# Mutating a minibinder against a bacterial target

The starting design is a 91-residue helical minibinder that lays its fourth helix across a largely hydrophobic face of a bacterial pyruvate kinase C-terminal domain-containing protein. All structures and binding outcomes here are computed predictions, not measurements.

Target: MITFENPGEGNTKEAVELAVKHSKDLGITDYVVASNTGKTIYELLELVDPQKINIVCVKHHVGYKEPGLDEMSKEVSRDLEDRGVKLLTTTHLFANVERAITNNFGGLYPGGIVSATLRCFGQGVKVCFEISTMAQDAGMIPYGKDVIAIGGTARGADSAVVINPAHAKDFFKTNLKEIICKPRN

Starting binder: GGFNSPEELSQNEVYMLIRAARDVDRAERRGEEFNLDDFLYEEDDADVDPSFLKALYDSGLLEDFAKFMRMAMDVMGIKSFDEFLEYVRRQ

Backbone model:
């Protein structure tokens, strides 16, 4: 496991490079990557061929920042799709109807407890669990196989894992195989 | 690529959850059943409302959480829940 001194987007290039090296060493051909604007995906595309490697870009849901706003431009979305990248834009695993219940009524519920527990291992590692589960439920990765997940803190990437994600309904069957890199803290 | 959300648990709630997971793991290793009431009696922290932990126990998920923590700890090279508590405290 490689650790970074600080979290955040300054680690994006190195996190992607480490993930690609690991995927080649392990023969892994599926990537799930959190990217709101496409920057992390473009770093990945410099190193892998999307005609040979399955790449799922998990975006913020529409309305994450402002109601009705898609944070990725239409131009970037079209370019990524033309290159063979799958785009996933949907409800976040841990920011769904349960969030609405908490916002309106208060309280702690099992979904929020799962999210907080995962953040104990790092925000970017939590994102890796979240996006790989979302991609599984979207049918964008093969079931029962290890994938590379790349996530971060706020923006960019600072974490990469080898993970065998379950479906959301079977979340506790998820098998984290390896943390390739993460921030030290 | 962050998927930020509001904090769901305070730090003291996280510590209580990790201690509960430790005791669940310990009970499993001894072939014993975890008893939530005994845990709450012994883990007297006046600053923490244990209702979240009771909810997790009542939903039947507390053992799943303990197993999940153990899996992630093993991947991180953290050898005990006490070491994991120290790791989380330094965050």
């Amino acid at each position: 496991m490689i650790t970074f001194e600080n979290p955040g987007e300054g680690n994006t290039k190195e996190a992607v490079e480490l993930a690609v090296k690991h995927s080649k060493d392990l023969g892994i051909t599926d990537y799930v990557v959190a990217s709101n604007t496409g920057k992390t995906i473009y770093e990945l595309l410099e190193l892998v061929d999307p005609q040979k490697i399955n790449i799922v870009c998990v975006k913020h849901h529409v309305g994450y920042k402002e109601p009705g706003l898609d944070e990725m431009s239409k131009e970037v979305s079209r370019d990524l799709e033309d290159r063979g990248v799958k785009l996933l834009t949907t409800t976040h695993l841990f920011a769904n109807v349960e969030r609405a219940i908490t916002n309106n009524f208060g309280g702690l519920y099992p979904g929020g407890i799962v999210s907080a527990t995962l953040r104990c291992f790092g925000q970017g590692v939590k994102v890796c669990f979240e996006i790989s589960t979302m991609a599984q439920d979207a049918g964008m990765i093969p079931y029962g196989k290890d994938v590379i997940a790349i996530g971060g803190t706020a923006r960019g990437a600072d974490s990469a894992v080898v993970i065998n994600p379950a479906h959301a309904k079977d979340f506790f069957k998820t098998n984290l195989k390896e943390i390739i890199c993460k921030p030290r803290n | 690529g962050g998927f930020n959300s509001p904090e769901e648990l305070s730090q003291n709630e996280v510590y209580m959850l990790i201690r509960a997971a430790r005791d669940v793991d310990r009970a499993e290793r001894r072939g014993e059943e975890f008893n939530l009431d005994d845990f709450l009696y012994e883990e007297d922290d006046a600053d923490v409302d244990p209702s979240f932990l009771k909810a997790l126990y009542d939903s039947g998920l507390l053992e799943d959480f303990a197993k999940f923590m153990r899996m992630a700890m093993d991947v991180m090279g953290i050898k005990s829940f006490d070491e994991f508590l120290e790791y989380v405290r330094r965050q």

Along binder helix 4, F65 rests on target I113, V114, T117 and F172, while F68 meets target L118, F129, F171 and F172. Binder A72 and M76 cover target F121, and binder M71 and V75 follow the target strand from N175 to I179. Helices 3 and 5 flank this patch, and the N-terminal loop reaches a separate site around target H60 and H92.

Each variant is built from, and compared with, the reference, meaning the best design so far.

## 1. F3->V + F52->Y + V75->I

With F3->V + F52->Y + V75->I, the binder ranks far worse. In the reference, F3 nestles among target residues including V58, H92 and I131, F52 touches target L108 and I113, and V75 lies on the target strand. The mutations remove a ring, add a hydroxyl beside nonpolar groups and enlarge a branched side chain. The variant cannot be placed reliably, so the cause remains open.

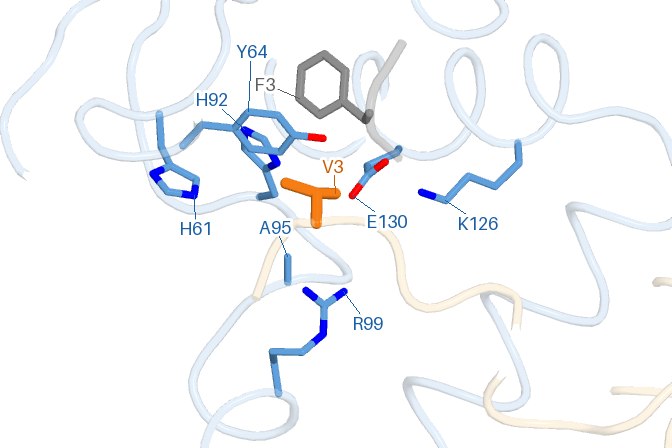
Binder F3->V overlaid on the earlier pose, with the old side chain gray, the new one orange, and target residues including H92, K126 and E130 blue. In every panel, a dashed line is a polar contact in that particular model; the text follows the consensus of the predictions, so the two can differ.

## 2. D64->Y

The predicted effect of D64->Y is negative. Binder D64 lies against target F172, where a tyrosine could in principle pair ring with ring. No dependable binding geometry emerges, however. Extra bulk or the lost charge may be responsible, and the starting design stays the reference.

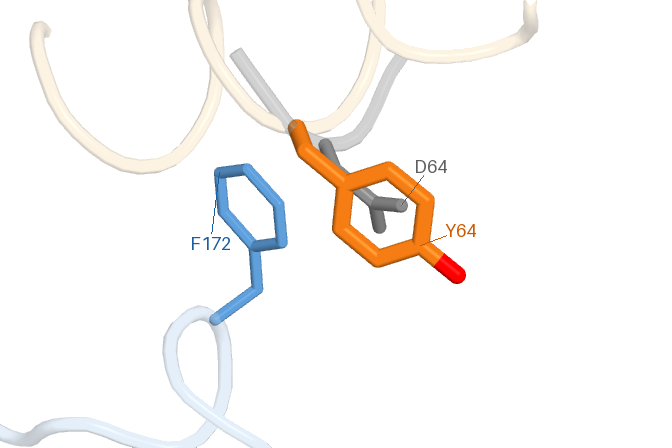
Binder D64->Y beside target F172.

## 3. F68->W + M76->F

Predicted affinity is much lower for F68->W + M76->F. Binder F68 already sits among target aromatic rings, and flexible M76 fits against target F121 and I179. Both replacements are bulkier and could crowd helix 4 away from the surface, although there is no trustworthy complex to confirm this.

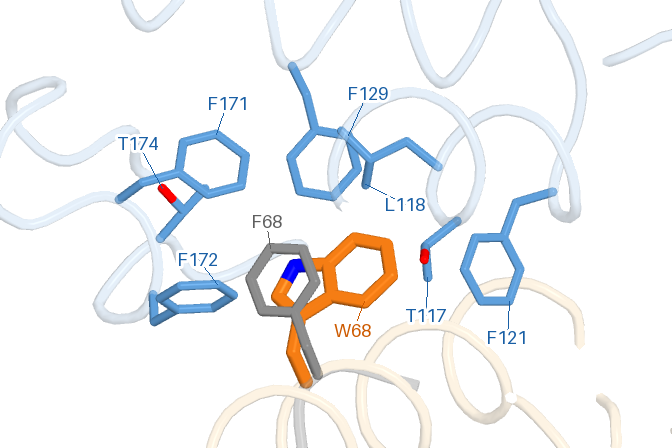
Binder F68->W superimposed on the earlier pose, near target L118, F129, F171 and F172.

## 4. V75->I + Y87->F

The pair V75->I + Y87->F is predicted to bind far worse. Binder V75 contacts target L176 through I179, and binder Y87 hydrogen-bonds to target K182. Phenylalanine lacks the hydroxyl for that bond, while isoleucine needs more room against the strand. Either could matter, and the variant's placement is uncertain.

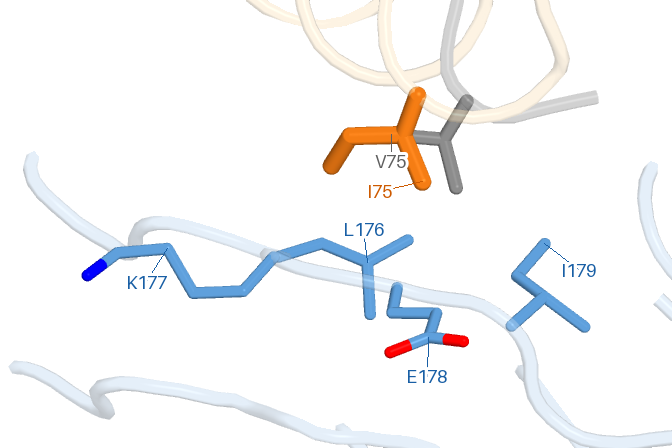
Binder V75->I along target L176, K177, E178 and I179.

## 5. L17->F

L17->F is expected to enhance affinity, and it becomes part of the reference. From binder helix 1, leucine only grazes target I113 and T117, whereas phenylalanine rests properly against I113. The larger side chain plausibly closes a hydrophobic gap.

Other contacts shift too. Binder E13, F52 and M69 pick up target L108, P110 and F121, respectively. The N-terminal loop gives up hydrogen bonds to target G156 and Q123 and its contact with G112, so the effect need not be purely local.

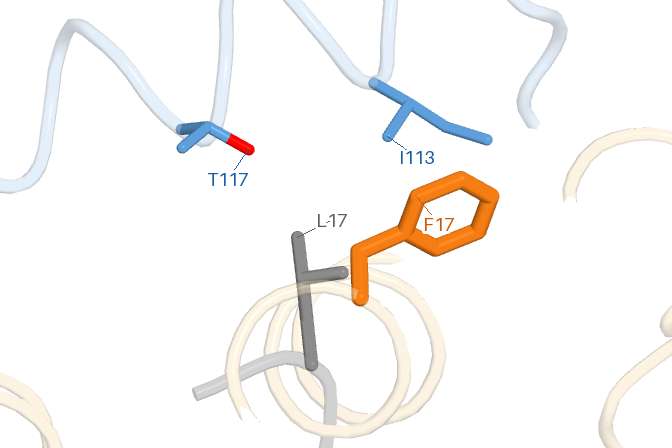
Binder L17->F next to target I113 and T117.

## 6. E13->Y + F68->W

Combining E13->Y + F68->W gives a variant that ranks worse. Binder Y13 touches target L108 just as glutamate does. Binder W68 keeps the partners of phenylalanine and adds target T117. Nearby, binder M76 gains target I179, while binder M69 loses target F121. These contacts do not clearly explain the decline, but they show that touching more residues does not guarantee a better fit.

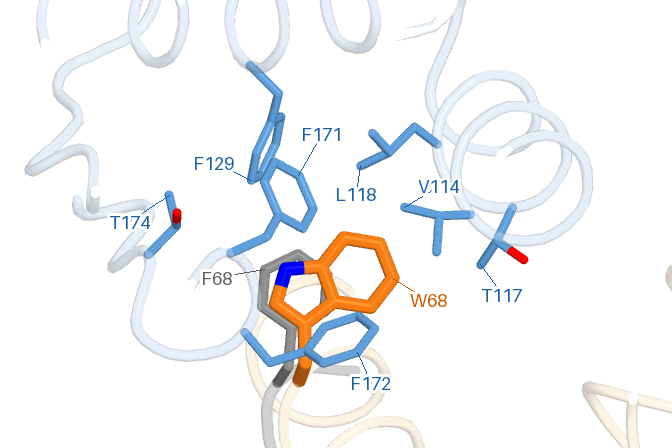
Binder F68->W among target T117, L118, F129, F171 and F172.

## 7. M71->N + V75->H + Q91->L

M71->N + V75->H + Q91->L is expected to reduce affinity sharply. In the reference, M71 covers target N175 and L176, V75 continues along that strand, and Q91 only brushes target N185. The variant finds no convincing position on the target. Placing polar side chains over target L176 is a plausible cause, since burying them costs hydration, but no mutation is isolated.

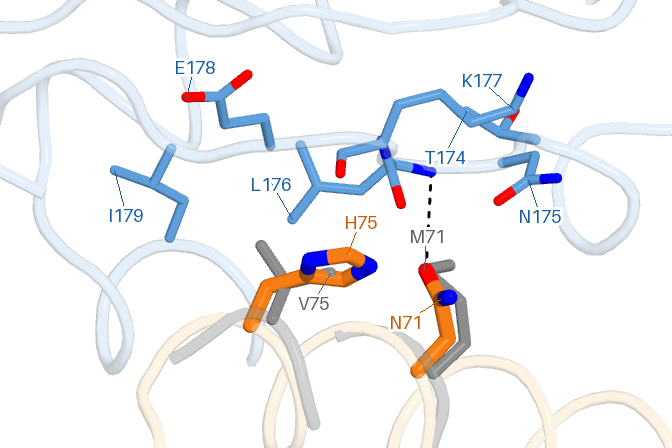
Binder V75->H + M71->N alongside target T174 through I179.

## 8. A72->L + M76->H

Predicted affinity is higher with A72->L + M76->H, and both mutations are carried forward. Binder A72 reaches only target F121, while leucine extends to L118 and F129 as well. Binder M76, which in this reference also touches only target F121, becomes a histidine that adds target M1, I179 and K182.

Binder M69 and M73 lose their contacts with target F121. Leucine seems to fill spare hydrophobic space, and histidine may suit a rim that mixes nonpolar and charged groups, but their shares of the gain cannot be separated.

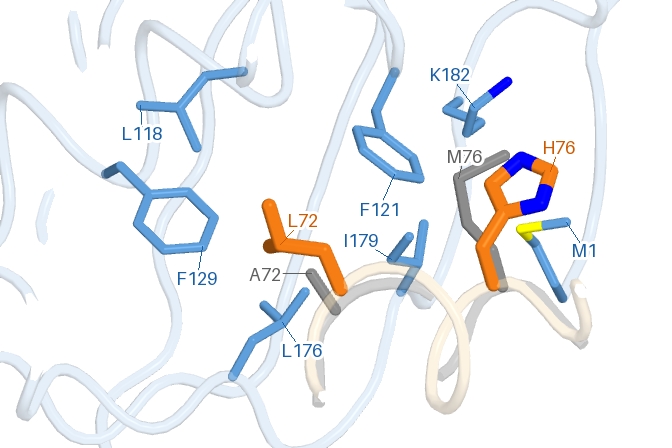
Binder M76->H + A72->L with target M1, L118, F121, F129, I179 and K182.

## 9. F68->Y + H76->M + V88->K

The predicted effect of F68->Y + H76->M + V88->K is strongly negative. Binder Y68 hydrogen-bonds to the backbone of target T174 but leaves L118 and F171. Returning position 76 to methionine forfeits target M1 and K182. Binder K88 replaces valine's packing against target C120 with a hydrogen bond to its backbone.

Binder E13, F17 and F52 also lose contacts, while F3, E7 and V14 gain some. The new hydrogen bonds apparently fail to repay the lost packing.

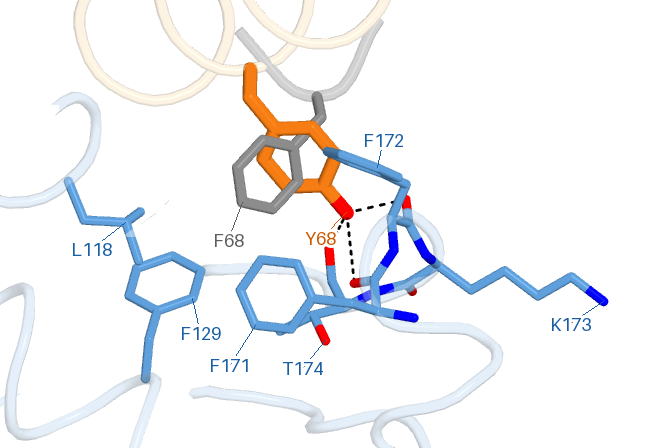
Binder F68->Y near target L118, F129, F171, F172 and T174.

## 10. F3->L + P6->G

F3->L + P6->G ranks about the same, so neither mutation is kept. Although F3 is well surrounded in the starting complex, it has no persistent target partner in the current reference. Neither does P6, nor either replacement. The neutral result fits a loop that is only loosely engaged at this stage.

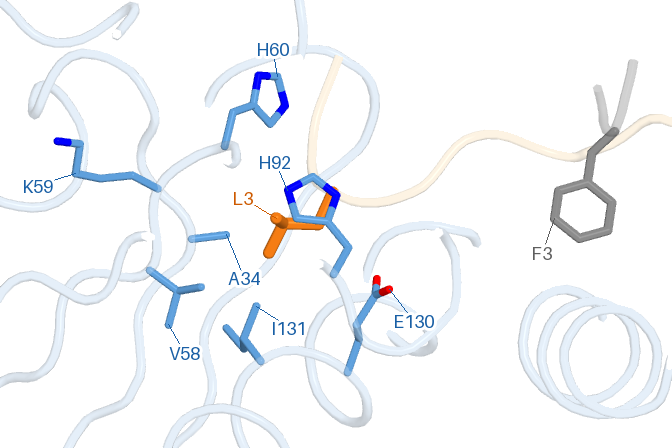
Binder F3->L, with the old binder overlaid on the new pose, near target V58, H60, H92 and E130.

## 11. G1->S + F3->L + F52->W

The variant G1->S + F3->L + F52->W is predicted to bind better and becomes the reference. Binder positions 1 and 3 make no lasting contact before or after. At position 52, tryptophan retains target P110 and I113 and adds Y109. Its broader ring is a reasonable explanation, especially as F3->L also appears in a neutral variant, but F52->W is not tested alone.

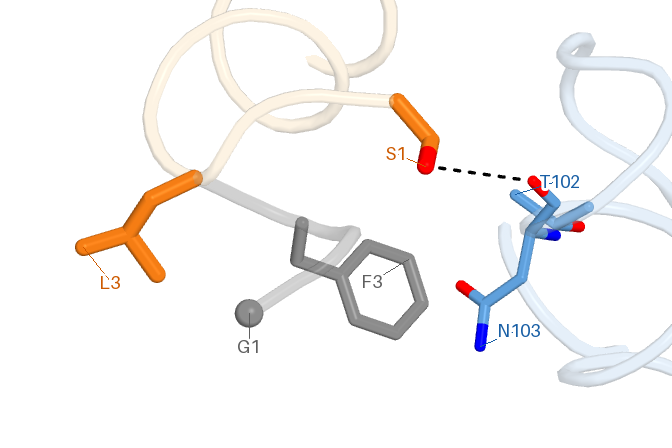
Binder F3->L + G1->S, with the old binder superimposed on the new pose, near target T102 and N103.

## 12. V75->I + F84->V

Predicted affinity is far lower after V75->I + F84->V. Binder F84 covers target C120 and F121 from helix 5, and a short valine may not reach them, though the variant's geometry is too uncertain to tell. V75->I again alters the side chain facing the target strand. Its presence here and in variants 1 and 4 makes it suspect, but each time other mutations could be responsible.

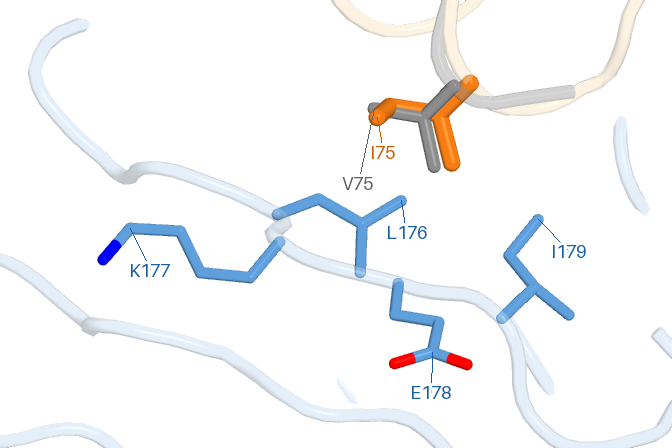
Binder V75->I facing the target strand from L176 to I179.

## 13. E13->I + F17->V + L72->P

E13->I + F17->V + L72->P ranks much worse. In the reference, E13 touches target L108, F17 meets target I113, and L72 sits among target L118, F121 and F129. No reliable complex is available for comparison. Proline lacks the backbone NH that a helix uses for hydrogen bonding and may distort helix 4, while valine probably surrenders the reach of F17.

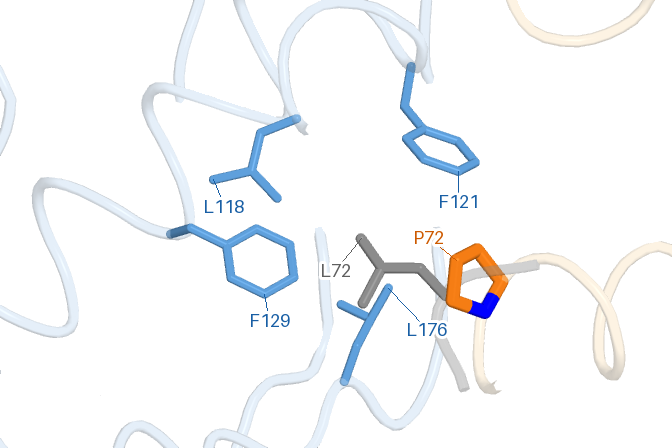
Binder L72->P laid over the earlier pose, with target L118, F121, F129 and L176.

## 14. D64->E + F68->L

The predicted effect of D64->E + F68->L is positive, and both mutations enter the reference. Binder E64 preserves the negative charge and the contact with target F172. Binder L68 touches target T117 and leaves L118, F129, F171 and F172.

Elsewhere, binder E8 forms a salt bridge with target R119, and binder L56 and L61 gain target I113 and P110, respectively. Binder E13 loses target L108, and W52 loses target P110 and I113. A smaller residue at 68 may let the binder settle differently, with L72 still covering target L118 and F129, but glutamate could contribute too.

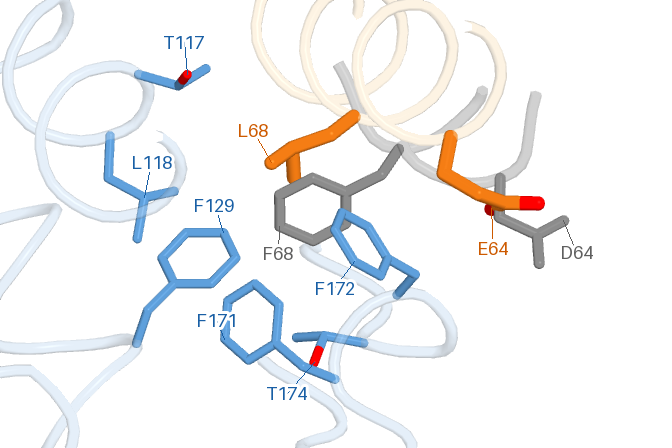
Binder F68->L + D64->E beside target T117, L118, F129 and F172.

## 15. M71->Q

On its own, M71->Q is expected to reduce affinity. Methionine lies against target F129, T174, N175 and L176. Glutamine exchanges this packing for hydrogen bonds to the backbone of T174 and L176. Binder H76 also loses a hydrogen bond to target K182, and binder I78 leaves target F121. The two side chains are similar in length, which suggests that nonpolar character is what this site favors.

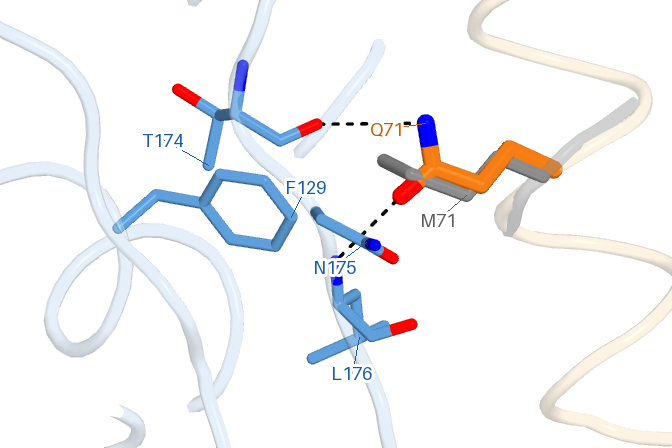
Binder M71->Q with target F129, T174, N175 and L176.

## 16. P6->Q + F65->M + L72->H

With P6->Q + F65->M + L72->H, the design is predicted to bind much worse. Binder P6 only skims target N103, but F65 covers target I113, V114 and F172, and L72 occupies the patch around target F121. Losing the ring at 65 or burying a polar histidine at 72 could be costly. Without a credible bound arrangement, both remain inferences.

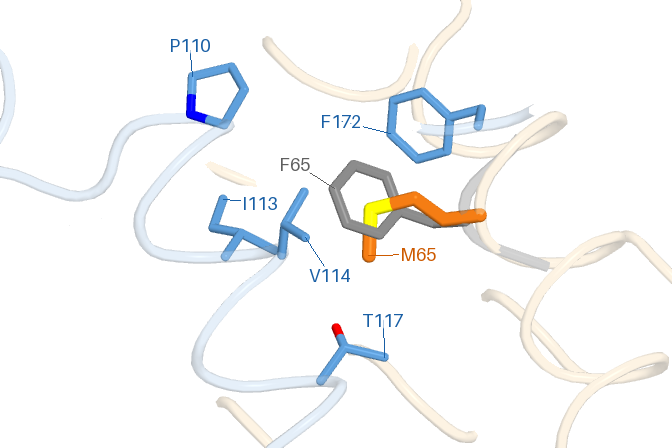
Binder F65->M overlaid on the earlier pose, near target I113, V114, T117 and F172.

## The resulting design and what the target favors

The best design is variant 14, which ranks far better than the start and has a confidently predicted interface. It carries G1->S + F3->L + L17->F + F52->W + D64->E + F68->L + A72->L + M76->H.

Final binder: SGLNSPEELSQNEVYMFIRAARDVDRAERRGEEFNLDDFLYEEDDADVDPSWLKALYDSGLLEEFAKLMRMLMDVHGIKSFDEFLEYVRRQ

In this complex the N-terminal loop is engaged. Binder S1 hydrogen-bonds to target N36, H60 and the backbone of A154, and binder L3 rests on target Y64 and H92. Binder W52 now lies against target L108.

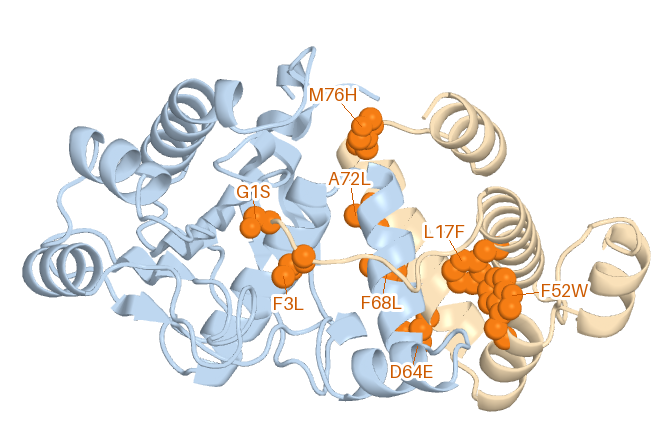
The whole final complex, with the target pale blue, the binder pale orange and side chains that differ from the start as orange spheres.

The predictions favor a mostly hydrophobic face on binder helix 4: F65 over target I113, V114 and F172, leucine at 68 against target T117, and leucine at 72 reaching target L118, F121 and F129. Along the target strand they favor nonpolar M71 and compact V75. Aromatic binder residues support the flanks, with F17 on target I113, W52 nearby and F84 on target C120 and F121. Polar groups fit at the edges, where binder E8 pairs with target R119, binder H76 and Y87 bond to target K182, and position 64 stays acidic.

Single mutations give the clearest guidance, favoring phenylalanine over leucine at 17 and disfavoring tyrosine at 64 and glutamine at 71. Combined mutations argue more tentatively against larger rings at 68, proline or histidine at 72, larger side chains at 75, and removing the rings at 65 or 84. Overall, the predictions favor nonpolar side chains sized to the available space, and disfavor trading that packing for hydrogen bonds to the target backbone.